The binder covers a mostly helical surface on an RNA polymerase sigma-70 domain-containing protein from Bacillota. Lysines and arginines are plentiful there, mixed with small hydrophobic side chains and bordered by a proline-containing stretch near the N terminus.

Target sequence: MKSFPNPLTPSEEKYYIRKYTEGDLEAKHILIERNLRLVAHVIKKYQNSEEDPEDLISIGTIGLIKAVVTFNPDKGNRLAAYASRCIENEILMYLRSKKKAAKEISLYEPIGTDREGNEIKLYDIIETDEEEVAEKNSPKRKYTDTL

Starting minibinder, 69 residues: SILSEEEIKAFKDDARTLLSLVKAQDGDEEMIAAIRTLLGKEEVDEEDAEYLDQLWYRFMQQDEEEEEQ

Modelled complex:
């Protein structure tokens, strides 16, 4: 399996951030490539989700690119720290969006037909059987995005 | 030189981010202790900032996906 490139040293990072600020687009690519290991580190927090690791890497890389493009060195944060937060935010947005889409598809998409040929949707079935779990003594059940 | 309040806030935000990543990977207890020491400081100087940079670099050098016995 191909390894990710070694990370930039602190001195190299400062150098390439300065070059990118000066308009050097090759520095942008270097900042992205030399931080790919960070993506691998961040996605480990989500490897217990049922997502394909390669998909998580792809989504996290989008977050890394956004981080490099939007990074403001004058704010006092380190690129790696800022990028880690951007990567995680991108992954969380992806996971939340996928979960919402799955709920909408499973609720309103046809799951089959009855013996008379009428479409049956999961929504038609689960309203009578499904019970939302009250995990924190929050038994109140009502319409929420969690469905 | 001592960092300003804004710079200390950014420094500690970055230190907390690293701590979260290290702990999620069953990380080095020595690194965890070092980060906690930095988080406990009331005053942060440039040497502390450089130390946090080195901790980030040390962490990023780790590549558990490529470890072979």
């Amino acid at each position: 399996m191909k390894s990710f490139p070694n990370p930039l040293t602190p001195s190299e990072e400062k150098y390439y951030i300065r070059k990118y600020t000066e308009g050097d687009l090759e520095a942008k690519h270097i900042l992205i490539e030399r931080n790919l290991r960070l993506v691998a580190h961040v996605i480990k927090k989500y490897q217990n989700s049922e997502e394909d690791p390669e998909d998580l890497i792809s989504i996290g890389t989008i977050g890394l690119i956004k981080a490099v493009v939007t990074f403001n060195p004058d704010k006092g944060n380190r690129l790696a720290a800022y990028a880690s937060r951007c990567i995680e935010n991108e992954i969380l947005m992806y996971l939340r969006s996928k979960k919402k889409a799955a709920k909408e598809i499973s609720l309103y998409e046809p799951i089959g037909t009855d013996r008379e040929g009428n479409e049956i949707k999961l929504y038609d079935i689960i309203e009578t059987d499904e019970e939302e779990v009250a995990e924190k003594n929050s038994p109140k059940r009502k319409y929420t995005d969690t469905l | 030189s001592i960092l300003s309040e804004e710079e200390i806030k950014a420094f500690k935000d970055d230190a907390r981010t690293l701590l979260s990543l290290v702990k999620a990977q069953d990380g080095d207890e020595e690194m965890i202790a070092a980060i906690r020491t930095l988080l406990g400081k009331e005053e942060v100087d440039e040497e502390d900032a450089e130390y946090l940079d080195q901790l980030w670099y040390r962490f990023m050098q780790q590549d558990e996906e490529e470890e072979e016995q």

Every structure and every effect on binding described here comes from computational prediction, and none is measured. Each trial mutates the baseline, meaning the best design so far. Target residues are always labelled as such, and all others belong to the binder.

## Trial 1: D14P+E66W

D14, in helix 1, forms a salt bridge with target R85, hydrogen bonds to target N77 and the backbone of target R78, and rests against target A81. E66, in the C-terminal tail, has no lasting contact. With D14P+E66W, predicted affinity falls sharply.

The variant cannot be placed reliably on the target. Proline removes the carboxylate and tends to disrupt helices, making it the likelier cause. The starting design remains the baseline.

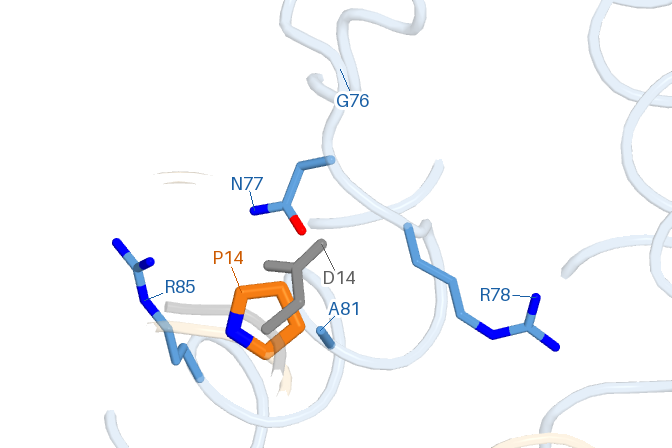
D14P near target N77, R78 and R85, with the old side chain gray, the new one orange and target residues blue. Dashes in these pictures mark polar contacts in a single prediction; the text follows the consensus of the predictions, so the two can differ.

## Trial 2: Y57L+Q62V

Y57, in helix 3, lies across target P7, L8, T9 and P10, while Q62 hydrogen bonds through its backbone to target H41. Grafting Y57L+Q62V onto the baseline greatly loosens its predicted grip.

No dependable binding mode emerges. Aromatic rings stack well on prolines, and leucine may be unable to cover the same stretch, though valine could also disturb the backbone at 62.

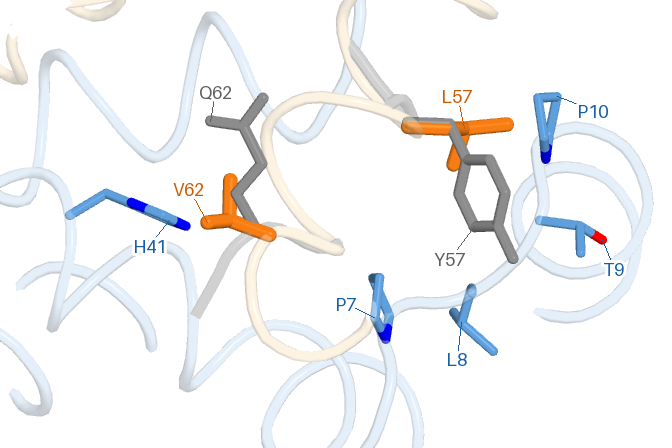
Y57L+Q62V overlaid on the baseline pose, beside target P7, P10 and H41.

## Trial 3: A10S+D14E+L21F

Along helix 1, A10 touches target G76, D14 pairs with target R85, and L21 meets target V42. Due to A10S+D14E+L21F, the modelled interaction is severely undermined.

The binder's position becomes uncertain. Each mutation is chemically modest but enlarges a contacting side chain, so this face may have little room to spare.

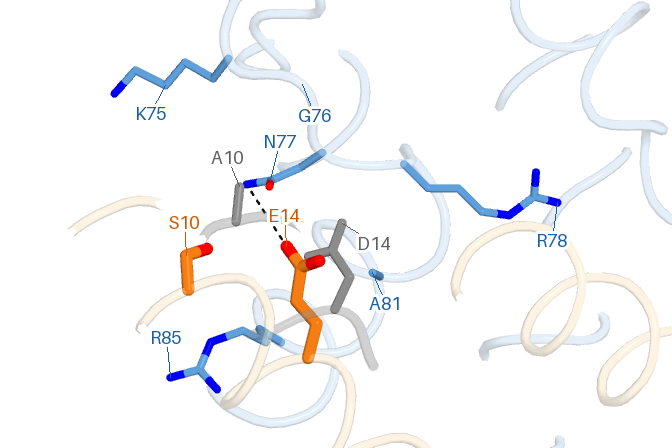
D14E and A10S beside target G76, N77 and R85.

## Trial 4: M60F+E64Q

M60, in helix 3, nestles among target P7, N35 and L38, and E64, in the tail, forms a salt bridge with target K44. Built from the baseline, the M60F+E64Q variant is predicted to be much the weaker binder.

There is no trustworthy complex to inspect. A rigid ring may fit poorly where flexible methionine sits, and the lost charge could contribute.

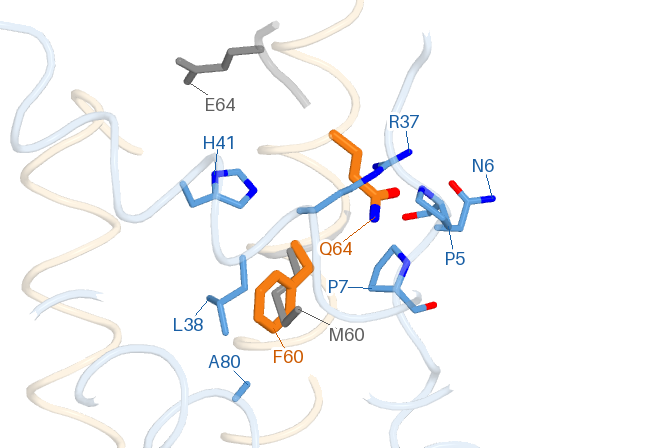
M60F+E64Q overlaid on the baseline pose, near target P7, R37 and L38.

## Trial 5: Q25G+M60Q

Q25, in the loop after helix 1, hydrogen bonds to target H41 and leans on target K44. M60 touches target P7, N35 and L38 without hydrogen bonding. The thing to know about Q25G+M60Q is that it strengthens the predicted interaction.

Q60 stays against target P7 and trades the contact with target L38 for a hydrogen bond to target N35. G25 only grazes target K44. Pairing one amide with another plausibly explains the gain, although glycine might also relax the loop. Both mutations enter the baseline.

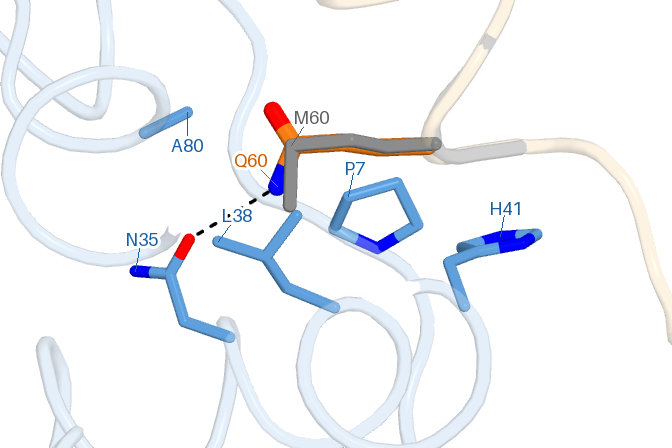
M60Q among target P7, N35 and L38.

## Trial 6: D14F+G25E+W56K

D14 bonds with target N77, R78 and R85, G25 skims target K44, and W56, in helix 3, covers target R78, A80 and A81. The binder receives D14F+G25E+W56K, and the computed outcome is a steep decline in binding.

The new contacts cannot be determined. Removing an acid and adding a lysine beside target arginines probably spoils the charge match, and the broad tryptophan ring is lost too.

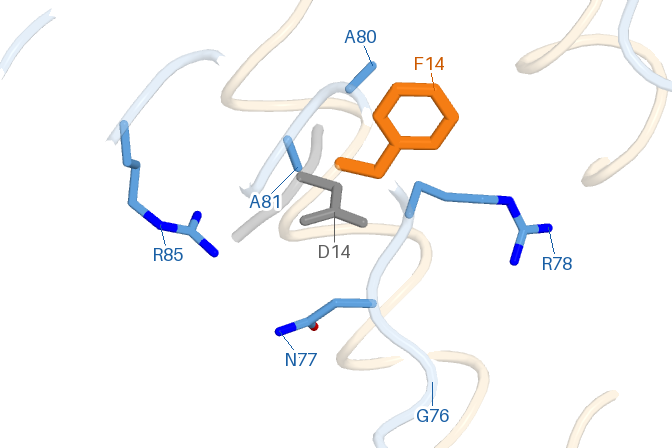
D14F beside target N77, A81 and R85.

## Trial 7: D14E+Q54M+F59E

D14 holds its polar network around target R85. In helix 3, Q54 brushes target P10 and F59 rests on target H41. In the event of D14E+Q54M+F59E, affinity is expected to drop a long way.

No convincing arrangement is found. Glutamate at 14 keeps the charge but may overreach aspartate's partners. Losing the ring at 59 is an equally plausible cause.

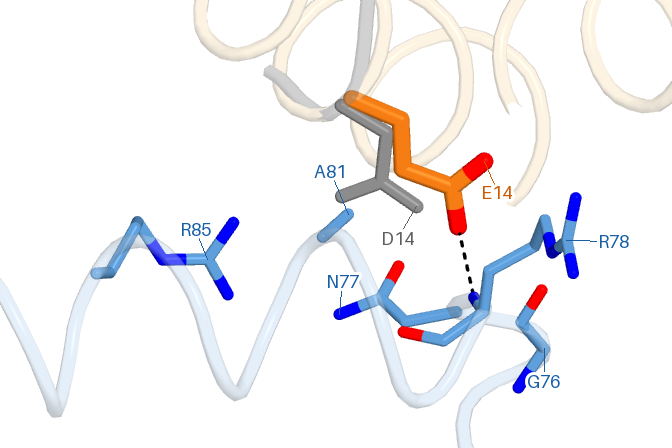
D14E near target N77, R78 and R85.

## Trial 8: L21D+D53W+F59H

L21 contacts target V42 and F59 contacts target H41. D53, in helix 3, touches target P10 and forms a salt bridge with target R78. Adding L21D+D53W+F59H to the baseline leaves its modelled grip far looser.

The variant has no well-defined placement. It puts a charge against a valine, takes one away from an arginine and makes a packing ring more polar, any of which could be costly.

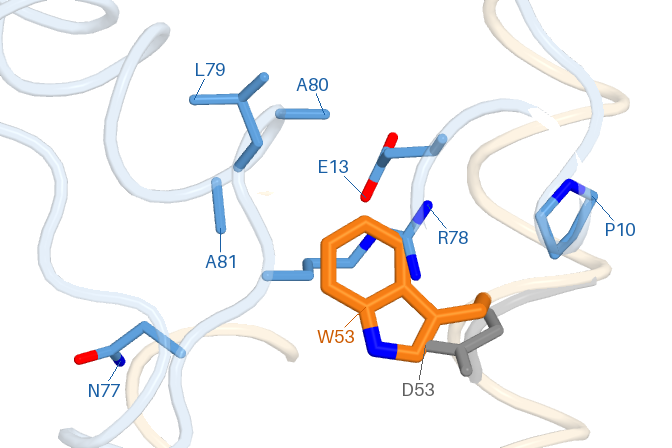
D53W overlaid on the baseline pose, near target P10 and R78.

## Trial 9: D13E+Y57R+D63N

D13, in helix 1, scarcely reaches target R85. Y57 spans target P7 to P10, and D63, in the tail, forms a salt bridge with target R37. Because of D13E+Y57R+D63N, the predicted interaction is badly weakened.

Without a reliable structure, the cause is a matter of inference. Y57R is a natural suspect, since it replaces a well-packed ring with a positive charge near an already basic surface.

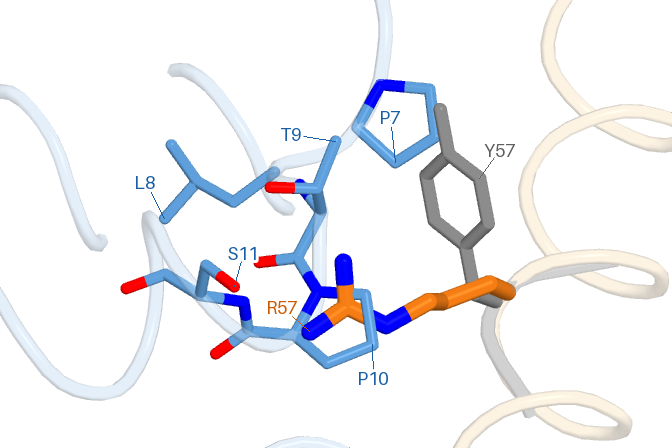
Y57R overlaid on the baseline pose, along target P7, L8, T9 and P10.

## Trial 10: W56S+Y57H

W56 lies over target R78, A80 and A81, while its neighbour Y57 covers target P7 to P10. The W56S+Y57H variant is computed to bind far more weakly than the baseline.

Its position on the target is unresolved. Small target residues such as alanine probably need a large partner to fill the space above them. Serine cannot do that, and histidine offers less surface than tyrosine.

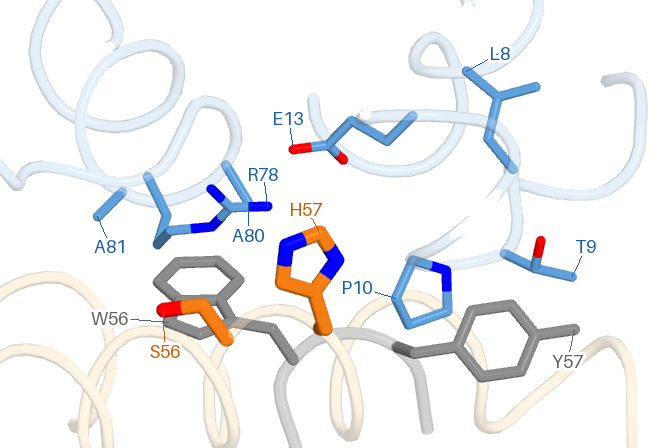
Y57H and W56S near target P10, R78, A80 and A81.

## Trial 11: A10F+D53E

A10 sits against target G76, and D53 engages target P10 and R78. The point about A10F+D53E is that it leaves the predicted strength of the interaction about the same.

The binder, however, docks differently. F10 lies against target E88, N89 and L92, while E53 forms a salt bridge with target R85 and a hydrogen bond to target N89. The new contacts seem merely to offset those given up, and neither mutation is kept.

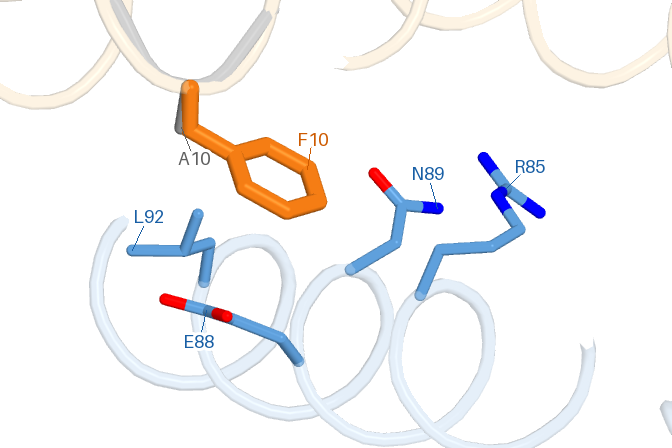
A10F near target E88, N89 and L92, with the old binder overlaid on the new pose.

## Trial 12: D53Q+F59N

D53 pairs with target R78, and F59 leans on target H41. The binder is changed by D53Q+F59N, and the predicted result is a large decline in binding.

No credible complex forms in the model. Glutamine cannot make a salt bridge, and asparagine lacks an aromatic face to offer the histidine. Either loss, or both, may be responsible.

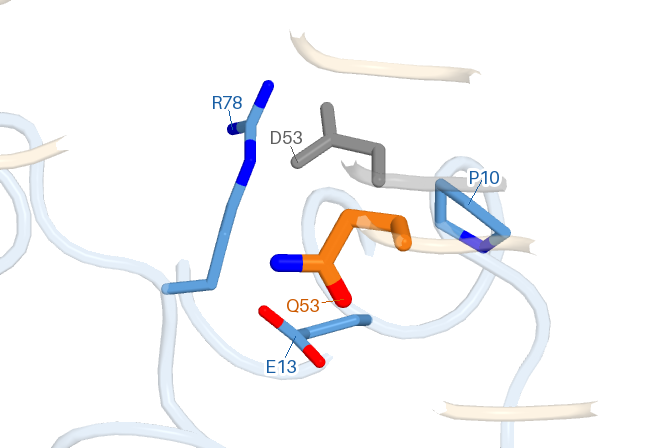
D53Q beside target P10 and R78.

## Trial 13: A24L+G25V+Q54T

A24, at the end of helix 1, touches target K45. G25 and Q54 make glancing contact with target K44 and P10, respectively. With A24L+G25V+Q54T, affinity is expected to decrease greatly.

L24 still meets target K45 and V25 grazes target K44, but T54 has no regular partner. Elsewhere, S20 loses its hydrogen bond to target K45, and D53 its packing against target R78. Extra bulk at the helix end may nudge these other contacts out of alignment.

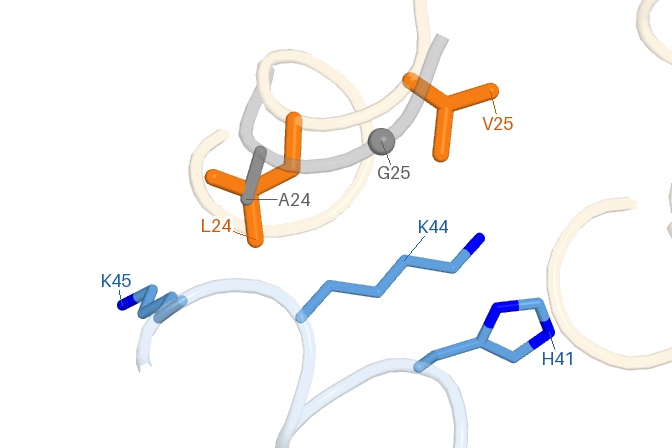
A24L and G25V beside target H41, K44 and K45.

## Trial 14: D14G+A24E

D14 contacts target N77, R78, A81 and R85, and A24 adjoins target K45. Grafting D14G+A24E onto the baseline drastically loosens its computed grip.

G14 retains only a faint touch on target A81, and E24 lies against target K45 without forming a salt bridge. A10 leaves target G76, and the hydrogen bonds from S20 to target K45 and from Q60 to target N35 disappear. This suggests that D14 helps seat the whole binder, though A24E may share the blame.

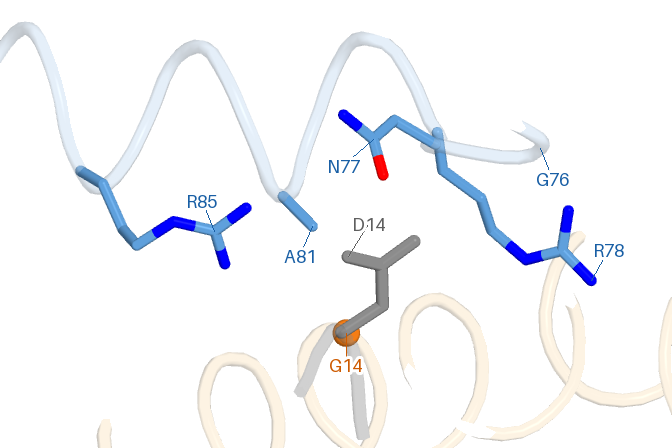
D14G near target N77, A81 and R85.

## Trial 15: S1P+W56A+Q60F

S1 has no persistent contact, W56 covers target R78, A80 and A81, and Q60 touches target P7 while bonding to target N35. Due to S1P+W56A+Q60F, the modelled interaction is heavily undermined.

The binding geometry is too uncertain to read. Alanine probably leaves a gap where tryptophan sits, and phenylalanine cannot supply glutamine's hydrogen bond.

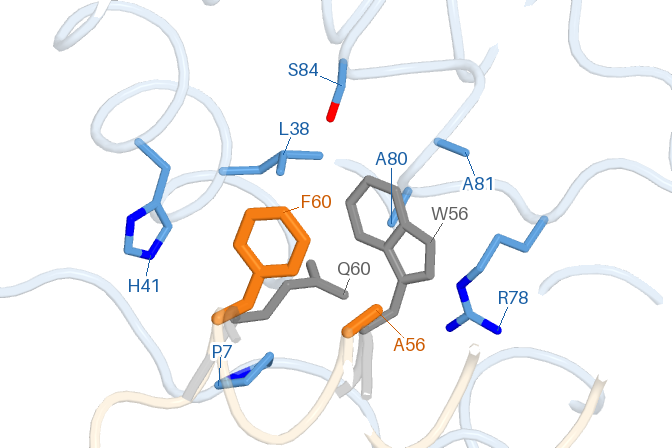
Q60F and W56A overlaid on the baseline pose, near target P7, L38, A80 and A81.

## Trial 16: S1Q+A24G+Q60M

S1 is free of the target, A24 meets target K45, and Q60 hydrogen bonds to target N35. Made from the baseline, S1Q+A24G+Q60M is by far the weaker predicted binder.

Q1 remains unengaged, and G24 hardly reaches target K45. The restored M60 contacts target P7 and L38 but lacks the hydrogen bond. This supports a preference for glutamine at 60 without proving it, since glycine at 24 also removes packing and may fray the helix.

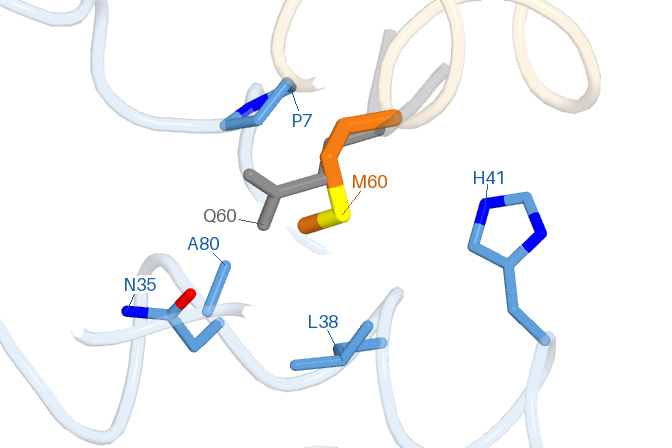
Q60M among target P7, N35 and L38.

## Trial 17: D63A+E64M

D63 and E64 form the tail's salt bridges with target R37 and K44, respectively. The thing to know about D63A+E64M is that it weakens the predicted interaction.

A63 now rests on target H41 and M64 on target N6 and R37, while A10 slips off target G76. The new packing apparently fails to repay the contacts surrendered.

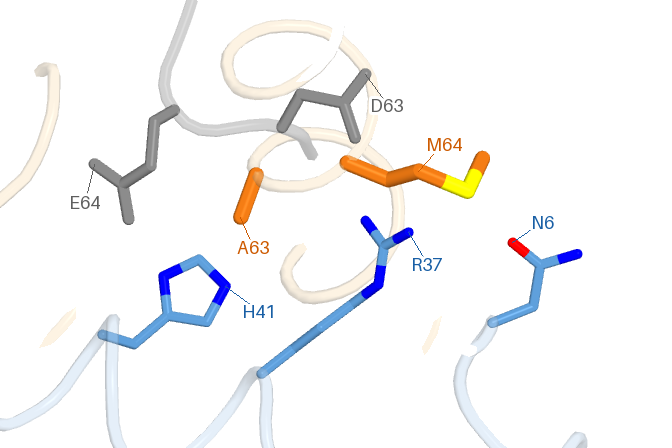
E64M and D63A near target N6, R37 and H41, with the old binder overlaid on the new pose.

## Trial 18: L21S+F59L

L21 and F59 reach from separate helices to the adjacent target residues V42 and H41. The binder takes on L21S+F59L, and modelled binding declines steeply.

The variant finds no clear resting place. Serine gives up hydrophobic bulk and leucine gives up a flat ring, which probably leaves this patch poorly covered.

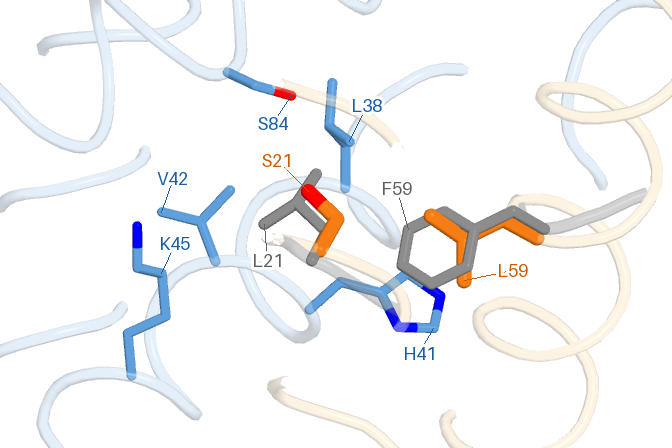
L21S+F59L overlaid on the baseline pose, beside target H41 and V42.

## Trial 19: D13E+E64P+E68N

D13 only just reaches target R85, E64 pairs with target K44, and E68 has no stable contact. In the event of D13E+E64P+E68N, affinity is predicted to increase.

E13 gains packing and a salt bridge with target R85, plus a hydrogen bond to target N77. P64 settles against target R37, A40 and H41, and its backbone hydrogen bonds to target K44. N68 stays unengaged, and D63 loses its bridge to target R37.

Glutamate's extra reach and proline's stiffening of the tail are both plausible contributors, though their effects cannot be separated. D13E also appears in trial 9, which shows how companion mutations can obscure the worth of a change. All three mutations are carried forward.

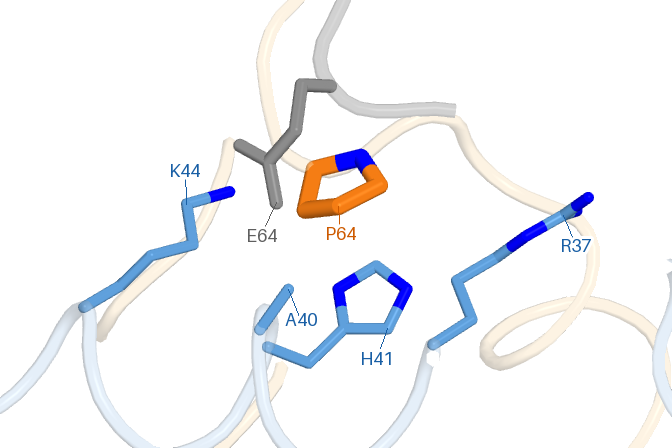
E64P beside target R37, A40, H41 and K44.

## What the target wants

The best design is the start plus D13E+Q25G+M60Q+E64P+E68N. It is predicted to bind far better than the starting design, with a confidently modelled interface.

Final sequence: SILSEEEIKAFKEDARTLLSLVKAGDGDEEMIAAIRTLLGKEEVDEEDAEYLDQLWYRFQQQDPEEENQ

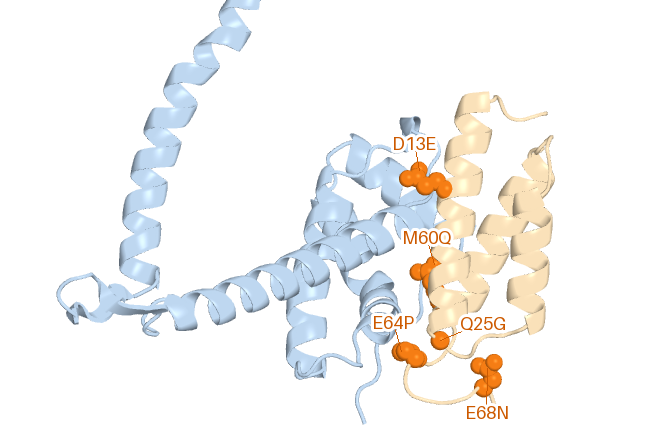
The final complex, with the target pale blue, the binder pale orange and side chains that differ from the start shown as orange spheres.

Because every trial combines mutations, preferences at single positions remain inferences. On helix 1, the predictions favor acids of suitable length facing target N77 and R85: aspartate at 14 and glutamate at 13. T17 and S20, never varied, add hydrogen bonds to target R85 and K45. Leucine at 21 suits target V42, and small residues suit the helix end, with alanine at 24 and glycine at 25.

On helix 3, the predictions favor an acid at 53 near a target arginine, followed by aromatic rings: W56 over target A80 and A81, Y57 along target P7 to P10, and F59 on target H41. They also favor glutamine at 60 to hydrogen bond with target N35, and proline at 64 to lay the tail against the target, even at the cost of the tail's salt bridges.

The changes to avoid are those that accompany large predicted losses: replacing D14, even with glutamate, or L21, shrinking or charging the aromatic residues, removing the acid at 53, placing phenylalanine at 60, and adding bulk at 24 and 25.